The target is peptidyl-tRNA hydrolase from Pseudomonadota, possibly a single domain of it: MSHDSMTPAGTATARRIIVVYRADLPMMTRAKGEVQFGHAVAGLLHQTDAALFAAYMADGQPKISMEVGSLNDLLRIQAKAFRRGVTAFLVEDAAHTVFDQPTITCIGLGPMTKTDGNSITRGAKMRS

The binder is a nanobody, numbered here straight along its chain, and the first parent is: EVQLVESGGGLVQAGGSLRLSCVASGISLGRPFSAWYRQPPGNERDWVATIYGGETYNADSVKGRFTVSRDNAKNTLYLQMNSLEPEDTATYYCWDNRYRIWGQGTLVTVSS

The two are predicted to dock like this:
Amino acid sequence: MSHDSMTPAGTATARRIIVVYRADLPMMTRAKGEVQFGHAVAGLLHQTDAALFAAYMADGQPKISMEVGSLNDLLRIQAKAFRRGVTAFLVEDAAHTVFDQPTITCIGLGPMTKTDGNSITRGAKMRS
Amino acid sequence: EVQLVESGGGLVQAGGSLRLSCVASGISLGRPFSAWYRQPPGNERDWVATIYGGETYNADSVKGRFTVSRDNAKNTLYLQMNSLEPEDTATYYCWDNRYRIWGQGTLVTVSS
């Protein structure tokens, strides 16, 4: 009988996506945040090669939500991702009623190893 | 063909200034997010400054000394570098986030 195990989230080999939000957008509602997460995942997976995509799916698609203080912090995270060869996707929301102008809201990272995730997101907090 | 070409690098004494240019062809630098990065000798490429819409953002190490700007009519991104220090010695690269491309780089050497 085939083994039907999932790779546990958080193991060193399990690939994860991390989405990091800005904490400095007071009009970021829960529902809008959920949509931003969706944009991040879609943008990342669109850029993900077939082998990495298959591995991520086999790992059970682990996803983590984190936050940092500002857009500057997201730009630093993007730079760290570049240095490690990890895919990064800055989400720009064209919302009309909450944000008067297009606004970068979060960055998607990965799929990537736990080691890369820890290195790239050092200093970010888990979103509760 | 889509290209970014940096220029304006050279040798400058500590405390001096330089202005770097990044000219885009085959793409527009318009509202999309464009940035300067740098790679010091023997080190990794690191973020310097970003312009996004009408706003600019700087790494802490260059805050107050470097200014990024854009001339849409010339399809050119600029980096004005003032109060240069030996630690600013690096190859400087232009990055366009929409097309996810790098320029070829321009070398800045700051002598003490």

Every structure and every effect described below was worked out by computer, from scores of the modelled interface; nothing was measured in an experiment.

Q: Trial 1 combines two mutations in the parent: tyrosine 57 to arginine, in CDR2, and asparagine 97 to histidine, in CDR3. In the parent, Tyr57 lies against the target's Leu71, Asn72 and Leu75, while Asn97 hydrogen-bonds with the target's Gln78. How does the double mutant compare?

A: It is far inferior by the score, so the parent stays. The model gives no dependable placement for the variant, so its new contacts cannot be read. A likely reason is that arginine brings a charge to a largely greasy patch formed by Leu71 and Leu75, but the histidine changes too, and the two effects cannot be separated.

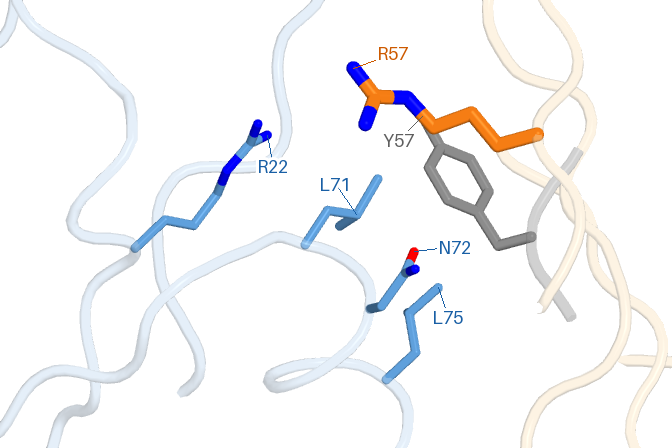
Close-up of tyrosine 57 to arginine, with the old side chain in gray, the new one in orange and the target's Arg22, Leu71, Asn72 and Leu75 in blue. Only one of the repeated predictions is pictured each time, with dashes for its possible hydrogen bonds; the text follows the consensus of the predictions, so the two can differ.

Q: Trial 2 makes a single mutation in the same parent: tyrosine 57 to phenylalanine. The ring remains and only the hydroxyl goes. Does the contact with the target's Leu71, Asn72 and Leu75 survive so small a change?

A: The mutation is expected to reduce affinity strongly, and the parent is kept. The binding pose is again uncertain, so the model does not show what Phe57 touches. The parent's listed contacts for Tyr57 are all packing, with no hydrogen bond from the hydroxyl, so they do not explain a loss of this size.

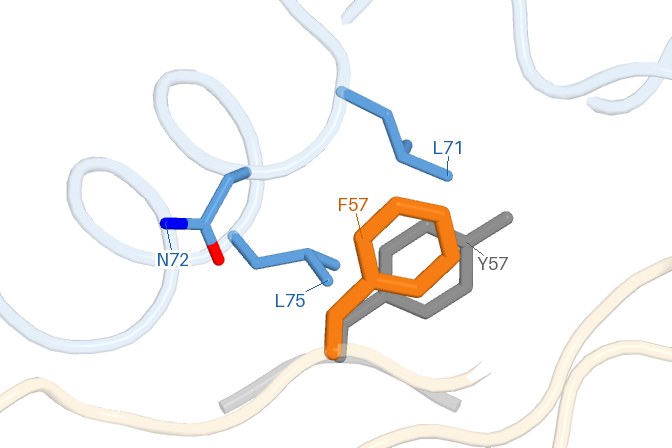
Close-up of tyrosine 57 to phenylalanine beside the target's Leu71, Asn72 and Leu75.

Q: Trial 3 pairs tyrosine 52 to lysine, in CDR2, with asparagine 97 to serine, in CDR3. Tyr52 hydrogen-bonds with the target's Glu92 and rests against Glu92 and Ile104; Asn97 hydrogen-bonds with Gln78. Lysine is positive and Glu92 negative. Is that attraction enough?

A: Predicted affinity is far lower, and the parent stands. No trustworthy pose emerges, so a lysine-Glu92 pairing can be neither confirmed nor excluded. One plausible cause is the loss of the aromatic ring that covered Ile104, though the serine at 97 may share the blame.

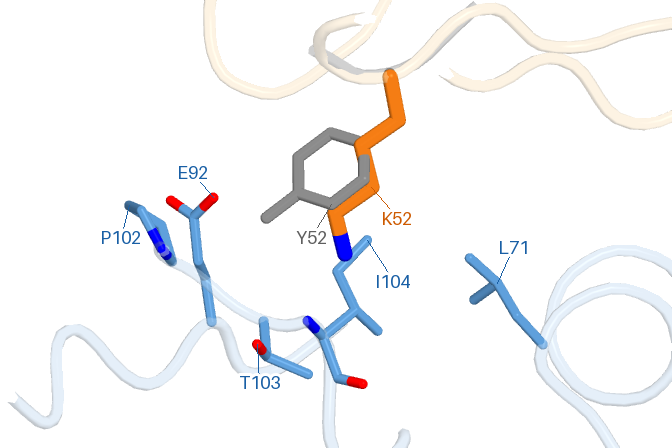
Close-up of tyrosine 52 to lysine, the variant laid onto the earlier design's pose, with the target's Leu71, Glu92, Pro102, Thr103 and Ile104.

Q: Trial 4 joins leucine 29 to valine, in CDR1, with tyrosine 57 to phenylalanine. Leu29 has no steady contact with the target, whereas Tyr57 covers Leu71, Asn72 and Leu75. What does the pair do?

A: The double mutant is inferior by the score, though by less than the single phenylalanine mutant of trial 2. The parent is unchanged. The pose is unreliable here too, and the contacts offer no reason for the milder loss.

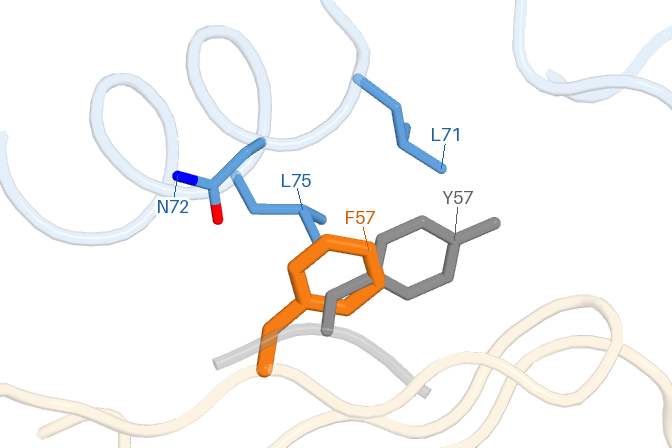
Close-up of tyrosine 57 to phenylalanine, from the double mutant, with the target's Leu71, Asn72 and Leu75.

Q: Trial 5 makes three mutations: arginine 31 to histidine, in CDR1, and threonine 50 to serine and tyrosine 52 to tryptophan, both in CDR2. Arg31 forms a salt bridge with the target's Glu92 and leans on Pro102. Thr50 touches Leu75. Tyr52 hydrogen-bonds with Glu92 and covers Ile104. How does the triple mutant fare?

A: It is expected to reduce affinity by a wide margin, so the parent remains. No contacts can be assigned with confidence. Two of the three mutations alter partners of Glu92, and histidine is a weaker positive partner than arginine, which may contribute; the trial cannot say which mutation matters most.

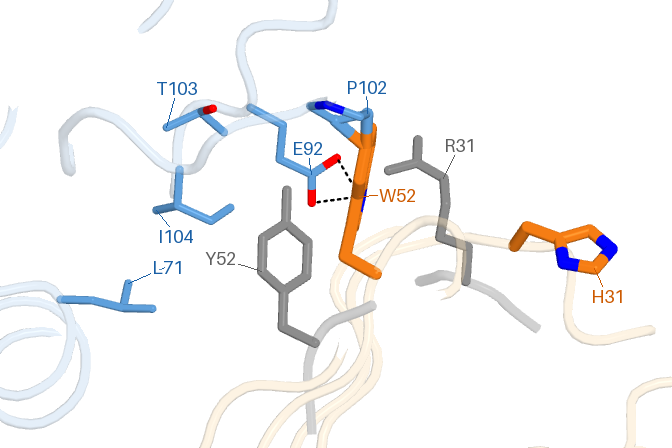
Close-up of tyrosine 52 to tryptophan and arginine 31 to histidine, near the target's Leu71, Glu92, Pro102, Thr103 and Ile104.

Q: Trial 6 also makes three mutations: arginine 31 to leucine, tyrosine 57 to phenylalanine, and tryptophan 95 to leucine, in CDR3. Arg31 has its salt bridge with the target's Glu92, Tyr57 covers Leu71, Asn72 and Leu75, and Trp95 lies against Phe82. Can leucines stand in at 31 and 95?

A: Predicted affinity falls steeply, and the parent is retained. The model again fails to fix a pose. Leucine 31 cannot form a salt bridge, and leucine 95 has no aromatic ring to set against Phe82; either could explain part of the loss, but none of the three mutations is isolated.

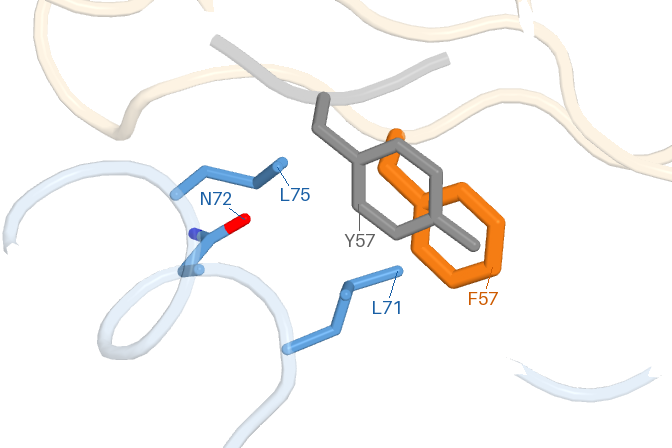
Close-up of tyrosine 57 to phenylalanine, from the triple mutant, with the target's Leu71, Asn72 and Leu75.

Q: Trial 7 makes one mutation in CDR1: phenylalanine 33 to proline. Phe33 spreads over the target's Leu75, Gln78, Leu90 and Ile104, and proline is much smaller. What becomes of the design?

A: It is superior by the score and becomes the new parent, carrying Pro33. Yet Pro33 keeps only the contact with Ile104. The count of neighbors at this position therefore does not explain the gain; proline's rigidity may help hold the loop, but that is a guess.

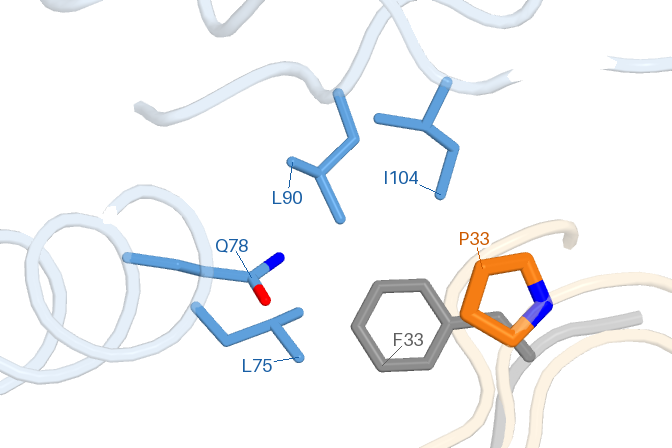
Close-up of phenylalanine 33 to proline, with the target's Leu75, Gln78, Leu90 and Ile104.

Q: Trial 8 returns to CDR2 in the Pro33 parent, with tyrosine 57 to serine. Tyr57 still covers the target's Leu71, Asn72 and Leu75. What happens when the ring is removed altogether?

A: Affinity is predicted to be far lower, and the Pro33 parent stays. Ser57 only grazes Asn72 and Leu75 and no longer reaches Leu71. As this is a single mutation, the loss belongs to it, probably because a small polar side chain leaves the greasy patch uncovered.

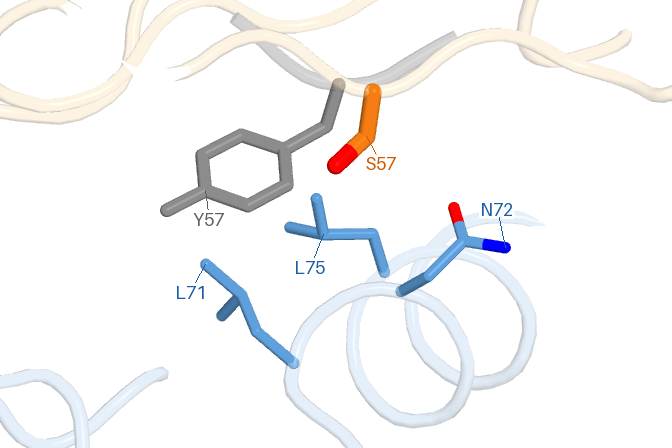
Close-up of tyrosine 57 to serine, with the target's Leu71, Asn72 and Leu75.

Q: Trial 9 pairs tyrosine 52 to glutamate with asparagine 58 to tyrosine, both in CDR2. In this parent Tyr52 rests on the target's Leu71, Glu92 and Ile104, and hydrogen-bonds with Glu92 and with the backbone of Pro102 and Ile104. Asn58 has only a slight touch on Asn72. Does the pair improve on that?

A: It is far inferior by the score, and the parent is kept. No pose is reliable enough to list contacts. Glutamate would bring a negative charge towards the negative Glu92, a likely source of repulsion, although Tyr58 could also contribute.

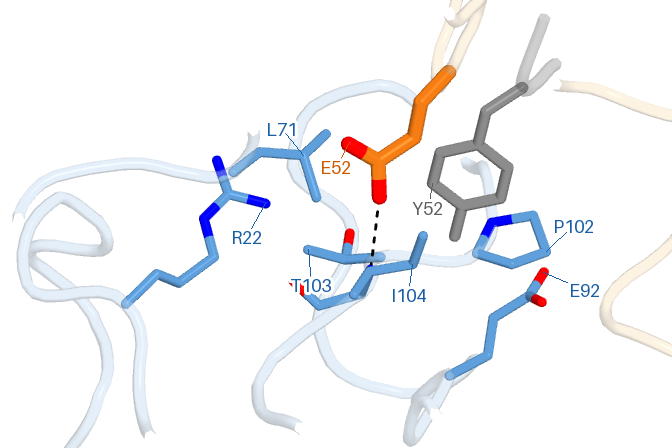
Close-up of tyrosine 52 to glutamate, with the target's Arg22, Leu71, Glu92, Pro102, Thr103 and Ile104.

Q: Trial 10 combines tyrosine 57 to leucine with arginine 100 to aspartate, in CDR3. Tyr57 covers the target's Leu71, Asn72 and Leu75. Arg100 lies along Gln47, hydrogen-bonds with it, and hydrogen-bonds with the backbone of Ala88. Is a greasy but non-aromatic residue enough at 57?

A: The double mutant is expected to reduce affinity greatly, so the parent does not change. Its pose is not dependable. Leucine lacks the flat ring and aspartate reverses the charge at 100; either may be at fault, and the trial does not tell them apart.

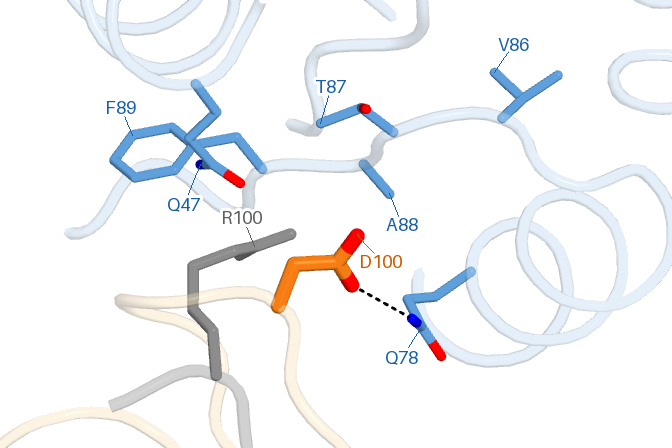
Close-up of arginine 100 to aspartate, with the target's Gln47, Gln78, Val86, Thr87, Ala88 and Phe89.

Q: Trial 11 pairs serine 34 to methionine, in CDR1, with tyrosine 57 to phenylalanine. Ser34 has no steady contact with the target; Tyr57 has its usual three neighbors, Leu71, Asn72 and Leu75. What does phenylalanine do in this setting?

A: Predicted affinity is higher, and the double mutant becomes the parent, now with Pro33, Met34 and Phe57. Phe57 keeps all three of the tyrosine's neighbors, and Met34 still makes no steady contact. Phenylalanine scored poorly in the earlier background, so Met34, Pro33 or both may make the difference; the trials do not settle which.

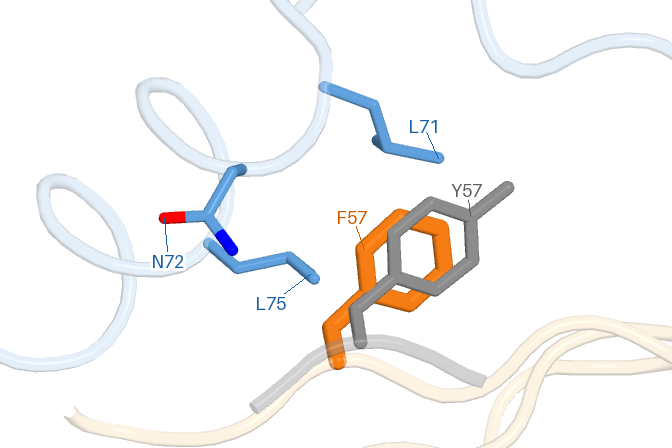
Close-up of tyrosine 57 to phenylalanine, from the pair with methionine 34, beside the target's Leu71, Asn72 and Leu75.

Q: Trial 12 makes three mutations: proline 32 to threonine and proline 33 to leucine, in CDR1, and glycine 54 to aspartate, in CDR2. Pro32 and Gly54 have no steady contact with the target, and Pro33 makes only a light one with Ile104. What is the combined effect?

A: The triple mutant is superior by the score and becomes the parent, with all three mutations carried forward. Leu33 lightly meets Leu75, Leu90 and Ile104, a greasy group that suits a greasy side chain. Thr32 and Asp54 remain without steady contact, and the gain cannot be assigned to any one mutation.

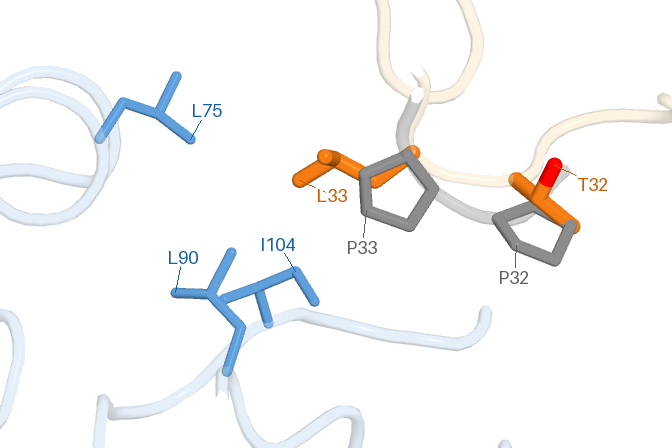
Close-up of proline 33 to leucine and proline 32 to threonine, near the target's Leu75, Leu90 and Ile104.

Q: Trial 13 tests tyrosine 52 to glutamine alone. Tyr52 rests on the target's Leu71, Glu92 and Ile104, and hydrogen-bonds with Glu92 and with the backbone of Pro102, Thr103 and Ile104. Can a polar, uncharged side chain take over?

A: Not by this prediction: affinity is expected to be lower, and the parent stays. Gln52 keeps a hydrogen bond with the backbone of Pro102 and its contact with Ile104, but loses the rest. Polarity alone seems insufficient without the tyrosine's ring.

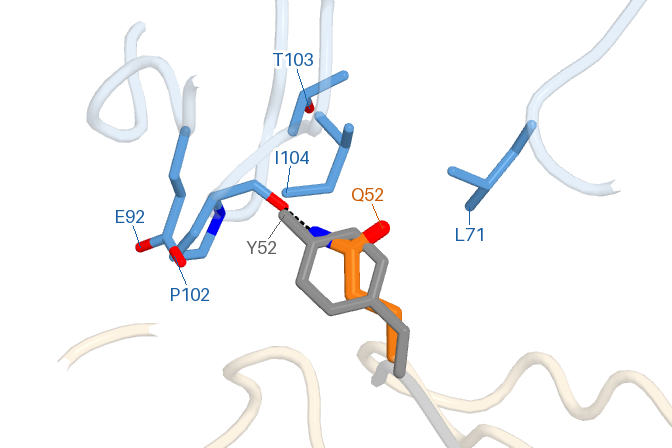
Close-up of tyrosine 52 to glutamine, with the target's Leu71, Glu92, Pro102, Thr103 and Ile104.

Q: Trial 14 pairs threonine 50 to valine with phenylalanine 57 to tryptophan. Thr50 touches the target's Leu75, and Phe57 covers Leu71, Asn72 and Leu75. Is a larger ring at 57 an advantage?

A: The double mutant is far inferior by the score, leaving the parent in place. Val50 still meets Leu75, but Trp57 sits on Leu71 and Ile104, and the whole binder shifts. Leu33 gains contacts with Glu92, while Asp46 loses its salt bridge with Arg83, Tyr37 its contact with Phe82, and Tyr52 its hydrogen bond with Glu92. Tryptophan's bulk may drive the shift, though valine changes as well.

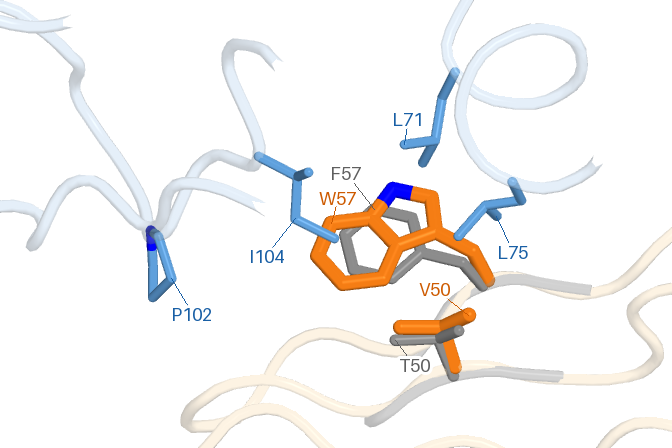
Close-up of phenylalanine 57 to tryptophan and threonine 50 to valine, the old binder laid onto the new pose, with the target's Leu71, Leu75, Pro102 and Ile104.

Q: Trial 15 makes one mutation in CDR2: glycine 53 to arginine. Gly53 has no steady contact with the target. Does a long, charged side chain add anything?

A: Predicted affinity is essentially unchanged, so the parent is kept. Arg53 does lie against Gln101 and hydrogen-bonds with the backbone of Pro102. These added contacts bring no predicted benefit, and the model does not show why.

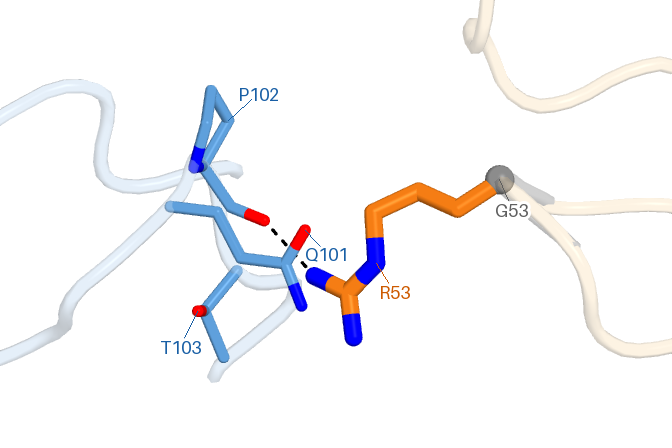
Close-up of glycine 53 to arginine, with the target's Gln101, Pro102 and Thr103.

Q: Trial 16 makes one mutation in CDR3: arginine 100 to glutamine. Arg100 lies along the target's Gln47, hydrogen-bonds with it, and hydrogen-bonds with the backbone of Ala88. How much do those contacts matter?

A: By the score the two designs are about level, and the parent stays. Gln100 gives up those contacts and rests on Phe89 instead. The new contact may offset the lost ones.

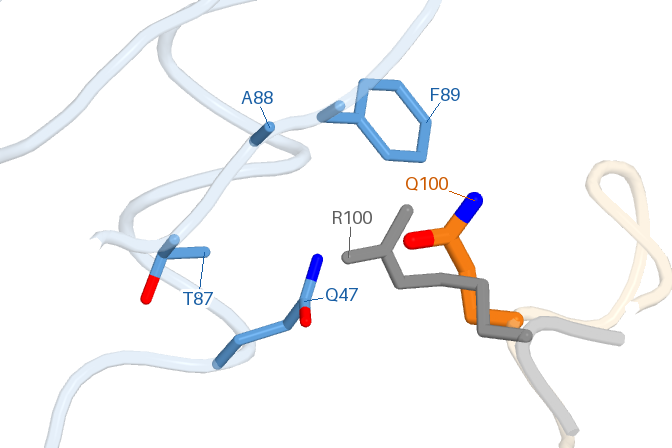
Close-up of arginine 100 to glutamine, with the target's Gln47, Thr87, Ala88 and Phe89.

Q: Which design is the best overall?

A: It is the parent set in trial 12, with Thr32, Leu33, Met34, Asp54 and Phe57. Its predicted affinity is far higher than that of the starting nanobody, and its modelled interface is confident.

The best design: EVQLVESGGGLVQAGGSLRLSCVASGISLGRTLMAWYRQPPGNERDWVATIYGDETFNADSVKGRFTVSRDNAKNTLYLQMNSLEPEDTATYYCWDNRYRIWGQGTLVTVSS

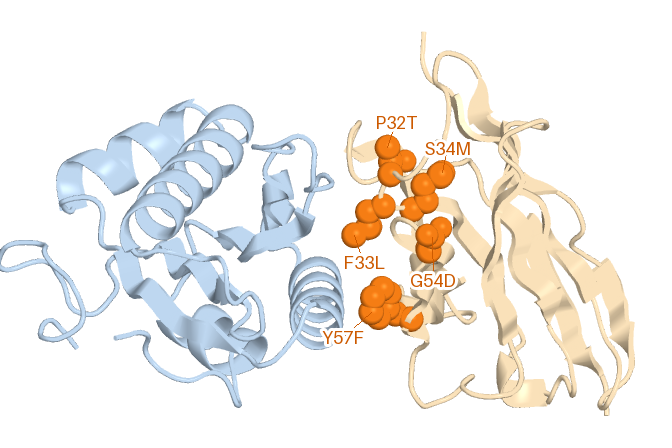
The whole final complex, target in pale blue and binder in pale orange, with the side chains that differ from the start as orange spheres.

Q: What does this target want from a binder?

A: The predictions favor an aromatic residue at 57, over the target's Leu71, Asn72 and Leu75. Serine fails there alone; arginine, leucine and tryptophan fail in combinations. Phenylalanine succeeds only in the later background. At 52 they favor tyrosine, which joins a ring to hydrogen bonds near Glu92: glutamine alone is worse, and lysine, tryptophan and glutamate all fail alongside other mutations. Position 33 accepts proline or leucine, though its contacts are light. Positions 53 and 100 tolerate the single mutations tried, so extra contacts there are no promise of a gain.

Elsewhere, the best model sets Tyr37, Trp95 and Trp102 against Phe82, Trp47 against Leu75, and Asp46 and Asp60 in salt bridges with Arg83 and Arg76. Keeping aromatic and acidic side chains in these places is sensible but largely untested. What to avoid is stripping the ring from 52 or 57 and, more tentatively, placing negative charge beside Glu92.